The target, a transcriptional regulator protein: MSVSTVVNLRSIEAPLRAVDISKLDFTNCPVRDLISQIGGKWSILLLEALAQRPYRFGELRRMVPDISQRMLTQTLRDLQRDGYVGREVFPTKPPSVEYRMTDLGRSLYVPLAPLLNWAEANHEAVRAARVRFDQSQD

The starting binder, a nanobody numbered sequentially along its chain: QVQLVETGGGLVQAGGSLRLSCATSGFDSGFYNEGWYRQAPGKERELVASIGFFGGTKYADSVKGRFTISRDNAKNTISLEMNSLKPDDTAVYYCNIRRIFDSGKENWGQGTQVTVSS

In silico complex, binder last:
Amino acid sequence: MSVSTVVNLRSIEAPLRAVDISKLDFTNCPVRDLISQIGGKWSILLLEALAQRPYRFGELRRMVPDISQRMLTQTLRDLQRDGYVGREVFPTKPPSVEYRMTDLGRSLYVPLAPLLNWAEANHEAVRAARVRFDQSQD
Amino acid sequence: QVQLVETGGGLVQAGGSLRLSCATSGFDSGFYNEGWYRQAPGKERELVASIGFFGGTKYADSVKGRFTISRDNAKNTISLEMNSLKPDDTAVYYCNIRRIFDSGKENWGQGTQVTVSS
Repeated sequence: MSVSTVVNLRSIEAPLRAVDISKLDFTNCPVRDLISQIGGKWSILLLEALAQRPYRFGELRRMVPDISQRMLTQTLRDLQRDGYVGREVFPTKPPSVEYRMTDLGRSLYVPLAPLLNWAEANHEAVRAARVRFDQSQD
Repeated sequence: QVQLVETGGGLVQAGGSLRLSCATSGFDSGFYNEGWYRQAPGKERELVASIGFFGGTKYADSVKGRFTISRDNAKNTISLEMNSLKPDDTAVYYCNIRRIFDSGKENWGQGTQVTVSS
């Protein structure tokens, strides 16, 4: 038994020159959709935190002290709407609520984590390249 | 109460290896950068290696290829594997934890001596 990911290179290689761009539906581009879903100021931080374990709302707020309650609520709601985060109510006294990464969210996080790793490790190198470019364009 | 305790220092011959470990405790949930610094007599404390919250690592040029930082969140430890040690690596090594969003509060261990003889 094997699990493999097969990329259909024929569909990727299709020429774009003959395409009538006025008829393209850019609202159905899965890559653009993903970028918009995770590109918010707080979305990646919350996904990274929830990849480690479930957290309560107050815990998440304390982890990111600059986030407002309104923004945290909205970001968590958006991640739930995209299917990456779930909200679970436990029958304790008083009732407790946890946010957790879903199976879909985990499947996204696995390929995303190396990219975040790379970004963090290479931040200075990218900044240096930008400085060099800016200095050469003066 | 936040605590950081370094272990694994000692005397080693040039070309040898050591593994430093930093046991951490008392930290609230948060976004932390973690690292190892060193200070030789008469010199300023310098970054040796760091590992960020997202797992990205950075190394001083003088240790690249020889040292490896790692983190084990299940054991609350930060490690520094040091290979091909040189006399110039002789220093007190400190582990450090800093919140990403609160640069005013750093936490340091007491340090562990590493001495590399020729």

The site combines target helices, bearing Leu45, Glu48, Gln52, Met63, Asn117 and Glu120, with loop residues including Val64 to Asp66. Binder Phe31 in CDR1 and Phe101 in CDR3 cover nonpolar surface, while the CDR2 backbone hydrogen-bonds to target Asn117 and Glu120. Nothing here is measured; every structure and effect is a prediction.

How do binder mutations Gly30Tyr and Phe54Ser affect predicted binding?

Result: It weakens, and no reliable pose emerges. Serine probably cannot replace the Phe54 ring against target Ile44, Leu45 and Leu116, though the added bulk in CDR1 may contribute.

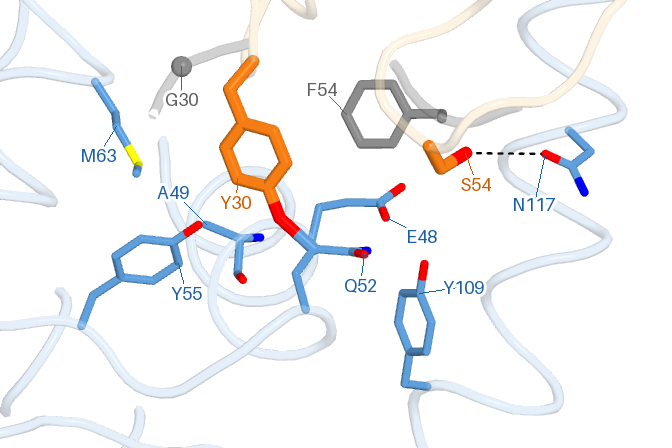
Gly30Tyr and Phe54Ser near target Glu48, Met63 and Asn117, with old side chains gray, new ones orange and target residues blue. Only one of the repeated predictions is pictured each time, with dashes for its possible hydrogen bonds; only those that persist from model to model count as bonds in the text.

Which direction does modelled binding move with Phe31Trp and Lys58Arg?

Result: Downward, with the placement uncertain. Tryptophan may be too large for Phe31's niche among target Leu45, Ala49, Met63 and Val64, or arginine may disturb CDR2's salt bridge to target Glu124.

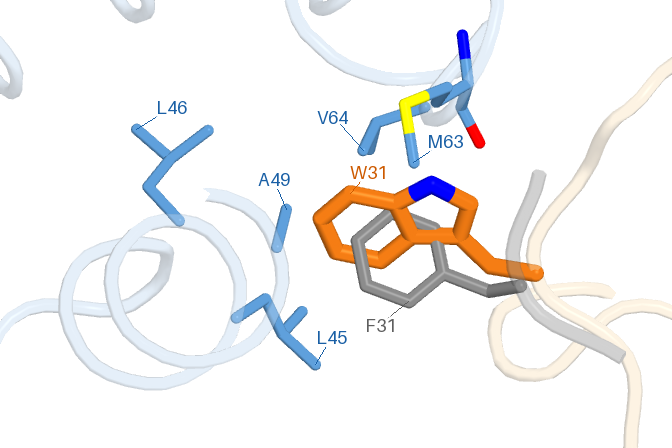
Phe31Trp among target Leu45, Ala49, Met63 and Val64.

Is the Gly52Val, Phe54Lys variant predicted to outperform the current lead?

Result: No, it underperforms and finds no convincing pose. Lysine brings charge to a largely nonpolar contact, and valine may crowd a spot where glycine just grazes target Glu120.

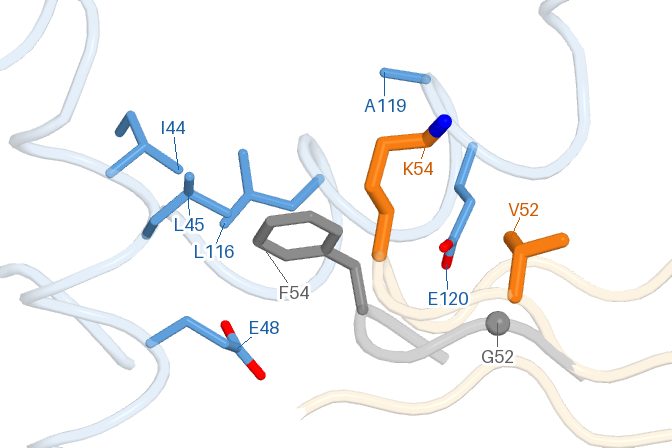
Gly52Val and Phe54Lys overlaid on the earlier pose, near target Leu45, Leu116 and Glu120.

Is Phe53Val a predicted upgrade or downgrade?

Result: A large upgrade, and it becomes the current lead. The ring's packing against target Glu48 and Gln52 disappears, but the backbone bond to Glu120 survives. Binder Phe31 now reaches target Glu48, and the backbone bond to target Asn117 passes from binder Phe54 to Gly55. Although Phe54 leaves target Leu45, the smaller residue may let the loops seat better.

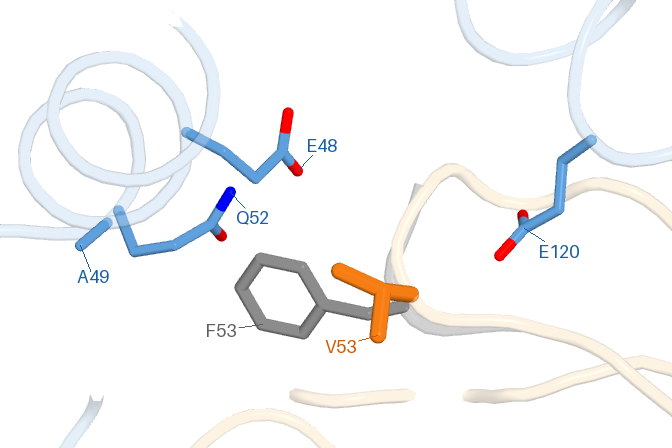
Phe53Val beside target Glu48, Gln52 and Glu120.

What do Gly30Ile and Arg99His do to the computed favourability of binding?

Result: It falls sharply. Isoleucine adds packing on target Glu48, Ala49, Gln52 and Met63, but histidine in CDR3 loses arginine's hydrogen bond to the target Arg62 backbone, perhaps for lack of reach. Binder Ser29, Phe31 and Phe54 also lose contacts.

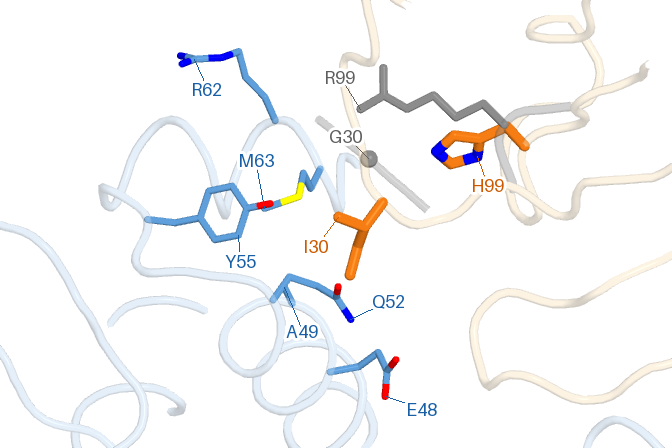
Gly30Ile and Arg99His near target Glu48, Gln52, Arg62 and Met63.

Which way does predicted binding go with Gly30Ile and Gly56Ser?

Result: Upward, so both mutations carry forward. Ile30 lies against target Glu48, Ala49 and Gln52. Ser56 keeps glycine's backbone bond to target Glu120, adds a side-chain bond to it and nestles against Ala121. The credit cannot be divided, but this outcome casts suspicion on His99 in the previous round.

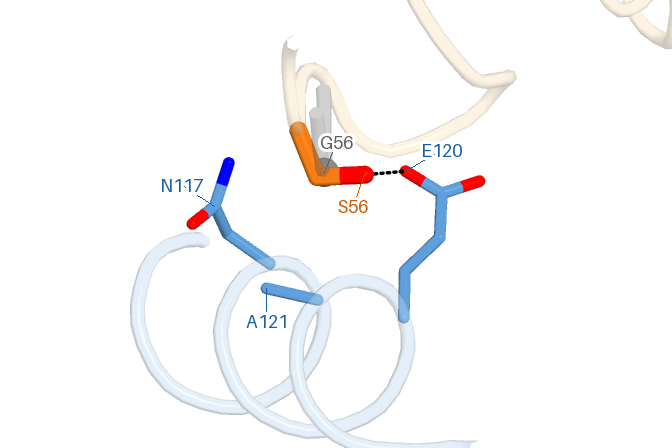
Gly56Ser beside target Asn117, Glu120 and Ala121.

Does Asp102Glu beat the current lead in modelled binding?

Result: No, they perform alike, and aspartate stays. This CDR3 residue has no steady contact, and the longer acid merely brushes target Pro65.

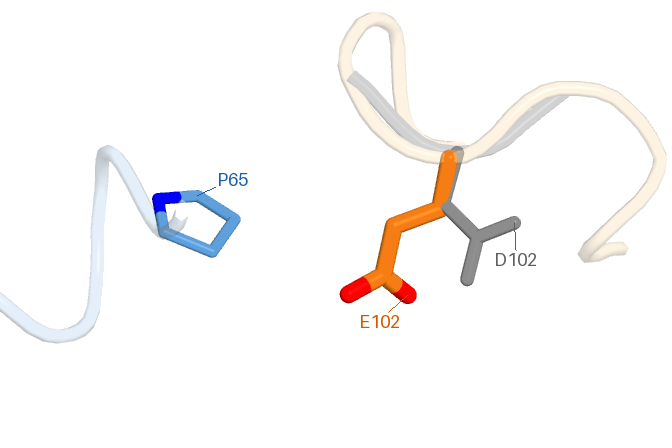
Asp102Glu near target Pro65.

Are Gly55Leu and Ser56Asn together a computed upgrade or downgrade?

Result: A large downgrade, without a dependable pose. Both alter the CDR2 stretch that holds target Asn117 and Glu120, and asparagine may not fit where serine's small hydroxyl does.

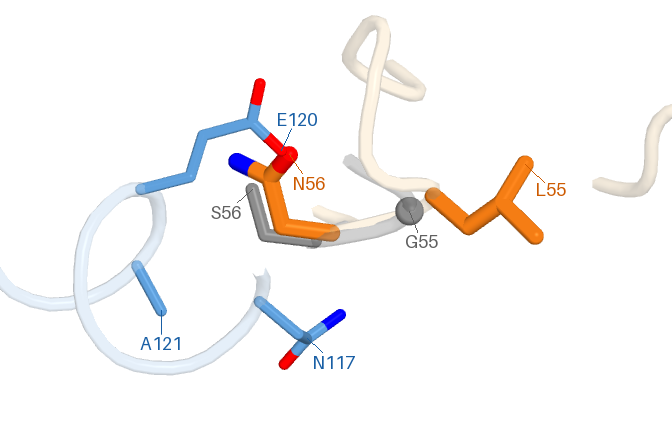
Gly55Leu and Ser56Asn overlaid on the earlier pose, near target Asn117, Glu120 and Ala121.

How is predicted affinity affected by Glu34Ser and Gly55Lys?

Result: It goes up, and both join the current lead. Binder position 34 makes no steady contact either way, and Lys55 keeps glycine's backbone bonds to target Asn117 and Glu120. Elsewhere, binder Ser29 bonds to the target Met63 backbone and Phe101 reaches target Asp66. The mutated residues' contacts do not explain the gain, though a more positive binder may suit this acidic site.

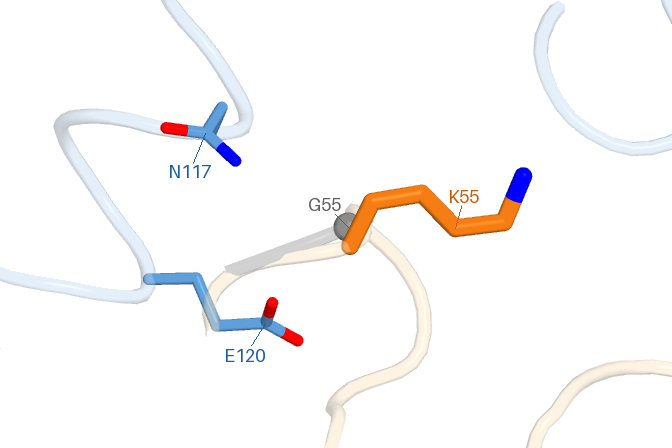
Gly55Lys beside target Asn117 and Glu120.

Where does computed binding move with Val53Thr and Asp102Pro?

Result: Downward. Threonine retains the backbone bond to target Glu120. Proline removes an acid now close to target Asp66 and touches Pro65, but neighbouring binder Phe101 lets go of target Val64, Pro65 and Asp66. Proline's rigidity may be reshaping CDR3.

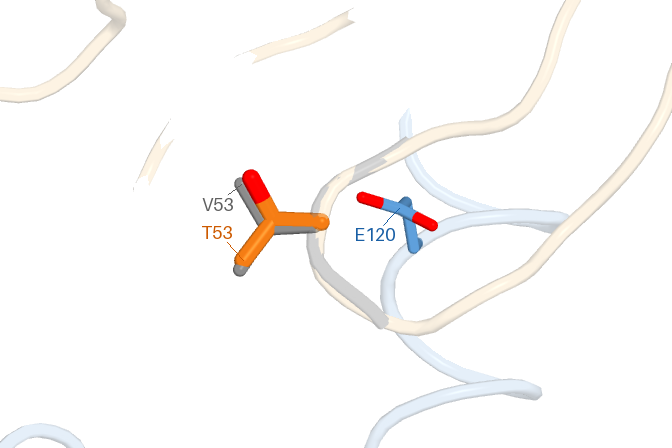
Val53Thr beside target Glu120.

Should we expect Val53Asn with Lys55His to outperform the current lead?

Result: No, it is predicted to underperform. Both positions keep their backbone bonds, while binder framework residue Asn73 loses its hydrogen bond to target Gln52. Lost positive charge or greater polarity at 53 might also matter.

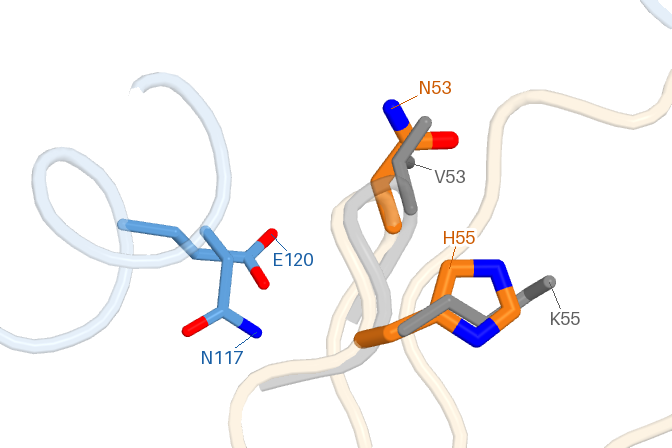
Val53Asn and Lys55His near target Asn117 and Glu120.

For modelled binding, is Gly52Asn with Phe101Leu an upgrade or a downgrade?

Result: A steep downgrade, leaving the pose unresolved. Leucine offers less surface than the ring spanning target Trp42, Val64, Pro65 and Asp66, and asparagine may crowd CDR2.

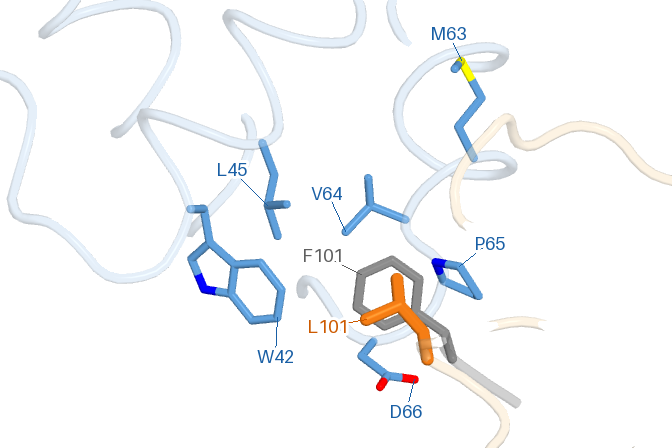
Phe101Leu overlaid on the earlier pose, near target Trp42, Val64, Pro65 and Asp66.

How does Ser56Val change the predicted favourability of binding?

Result: It goes down. Valine rests against target Asn117, Glu120 and Ala121 but has no hydroxyl to offer Glu120, and binder Lys55 loses its bond to Asn117. Extra packing apparently cannot repay those hydrogen bonds.

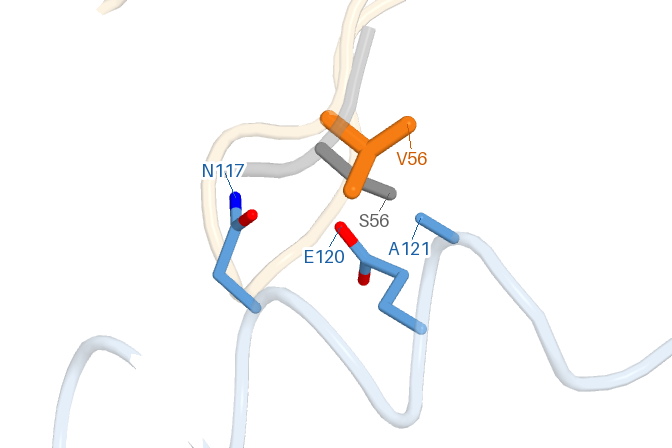
Ser56Val beside target Asn117, Glu120 and Ala121.

Which direction does expected binding take with Gly52Glu and Ser56Gly?

Result: Steeply downward, with no settled pose. Serine's hydroxyl is gone, yet earlier designs dock with Gly56, which suggests the greater problem is an acid placed beside target Glu120.

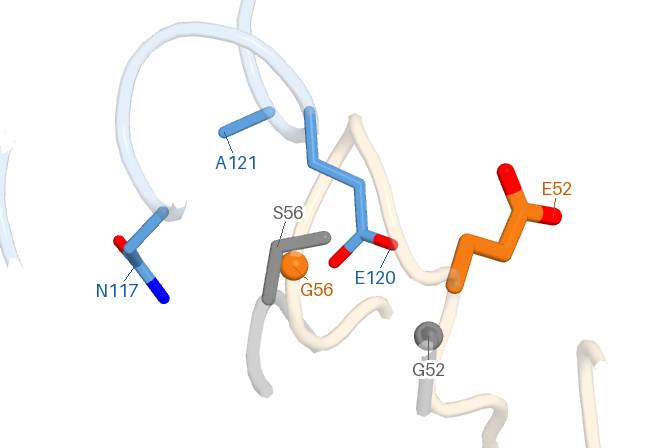
Gly52Glu and Ser56Gly overlaid on the earlier pose, near target Asn117, Glu120 and Ala121.

Does Ser56Leu outdo the current lead in predicted binding?

Result: No, it falls far short. Leucine keeps the backbone bond and the packing at target Glu120 and Ala121, but forfeits the side-chain bond, and binder Phe101 slips off target Asp66. Its greater bulk may explain the heavier loss than with valine.

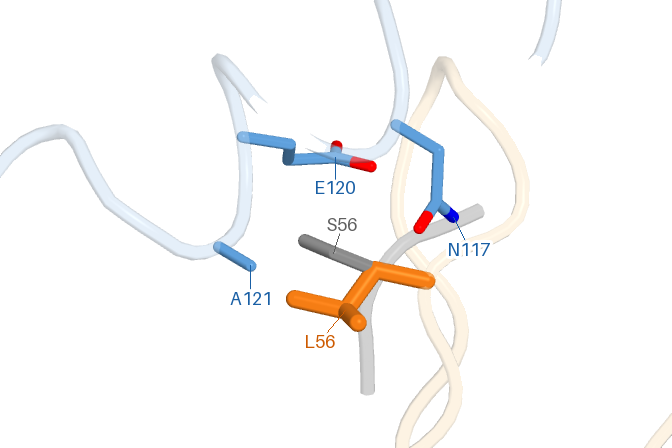
Ser56Leu beside target Asn117, Glu120 and Ala121.

Is the Phe31Met, Phe54Arg variant a predicted upgrade or downgrade?

Result: A large downgrade. Arginine forms salt bridges with target Glu48 and Glu120, but the pose shifts, and binder positions 53 and 54 lose their backbone bonds to Glu120. Methionine also gives up the ring's contact with target Leu45 and Val64. Charge pairing seems a poor substitute for the original fit.

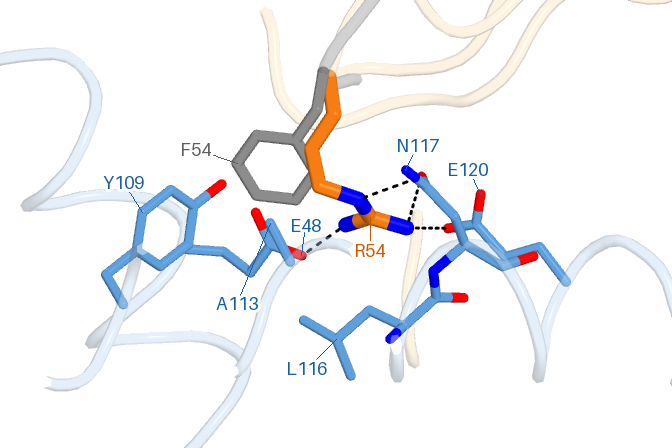
Phe54Arg near target Glu48, Leu116 and Glu120, with the old binder overlaid on the new pose.

What happens to computed binding with Gly52Phe and Phe54Asn?

Result: It drops greatly, and no trustworthy pose appears. A ring now occupies glycine's spot near target Glu120, while a small amide replaces the ring against Leu116. Either could unseat CDR2.

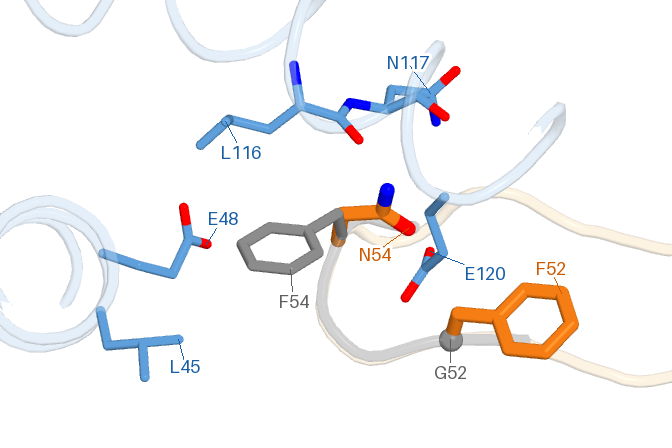
Gly52Phe and Phe54Asn overlaid on the earlier pose, near target Glu48, Leu116 and Glu120.

The best design carries Gly30Ile, Glu34Ser, Phe53Val, Gly55Lys and Gly56Ser, and is predicted to bind far better than the start, with a confidently modelled interface: QVQLVETGGGLVQAGGSLRLSCATSGFDSIFYNSGWYRQAPGKERELVASIGVFKSTKYADSVKGRFTISRDNAKNTISLEMNSLKPDDTAVYYCNIRRIFDSGKENWGQGTQVTVSS

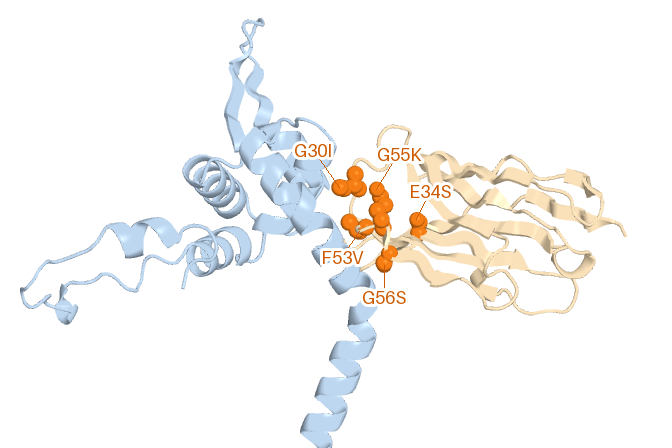
The final complex, with the target pale blue, the binder pale orange and changed side chains as orange spheres.

So what does this target want? The predictions favor a CDR2 whose backbone, from 53 to 56, stays bonded to target Glu120 and Asn117. The clearest preferences are valine over phenylalanine at binder position 53, and serine's small hydroxyl over nonpolar bulk at 56. Ile30, Ser34 and Lys55 belong to favorable pairs, with their individual shares unknown.

They also favor keeping binder Phe31 against target Leu45 and Met63, Phe54 against Leu116, and Phe101 across Trp42 and the Val64 to Asp66 loop. Binder Gly52, Lys58 and Arg99 are worth preserving too, although all six positions are changed only in paired mutations. The things to avoid, on these predictions, are side chains at 52, polar or charged replacements at 54, and changes that trade away the CDR2 hydrogen bonds for extra packing or salt bridges.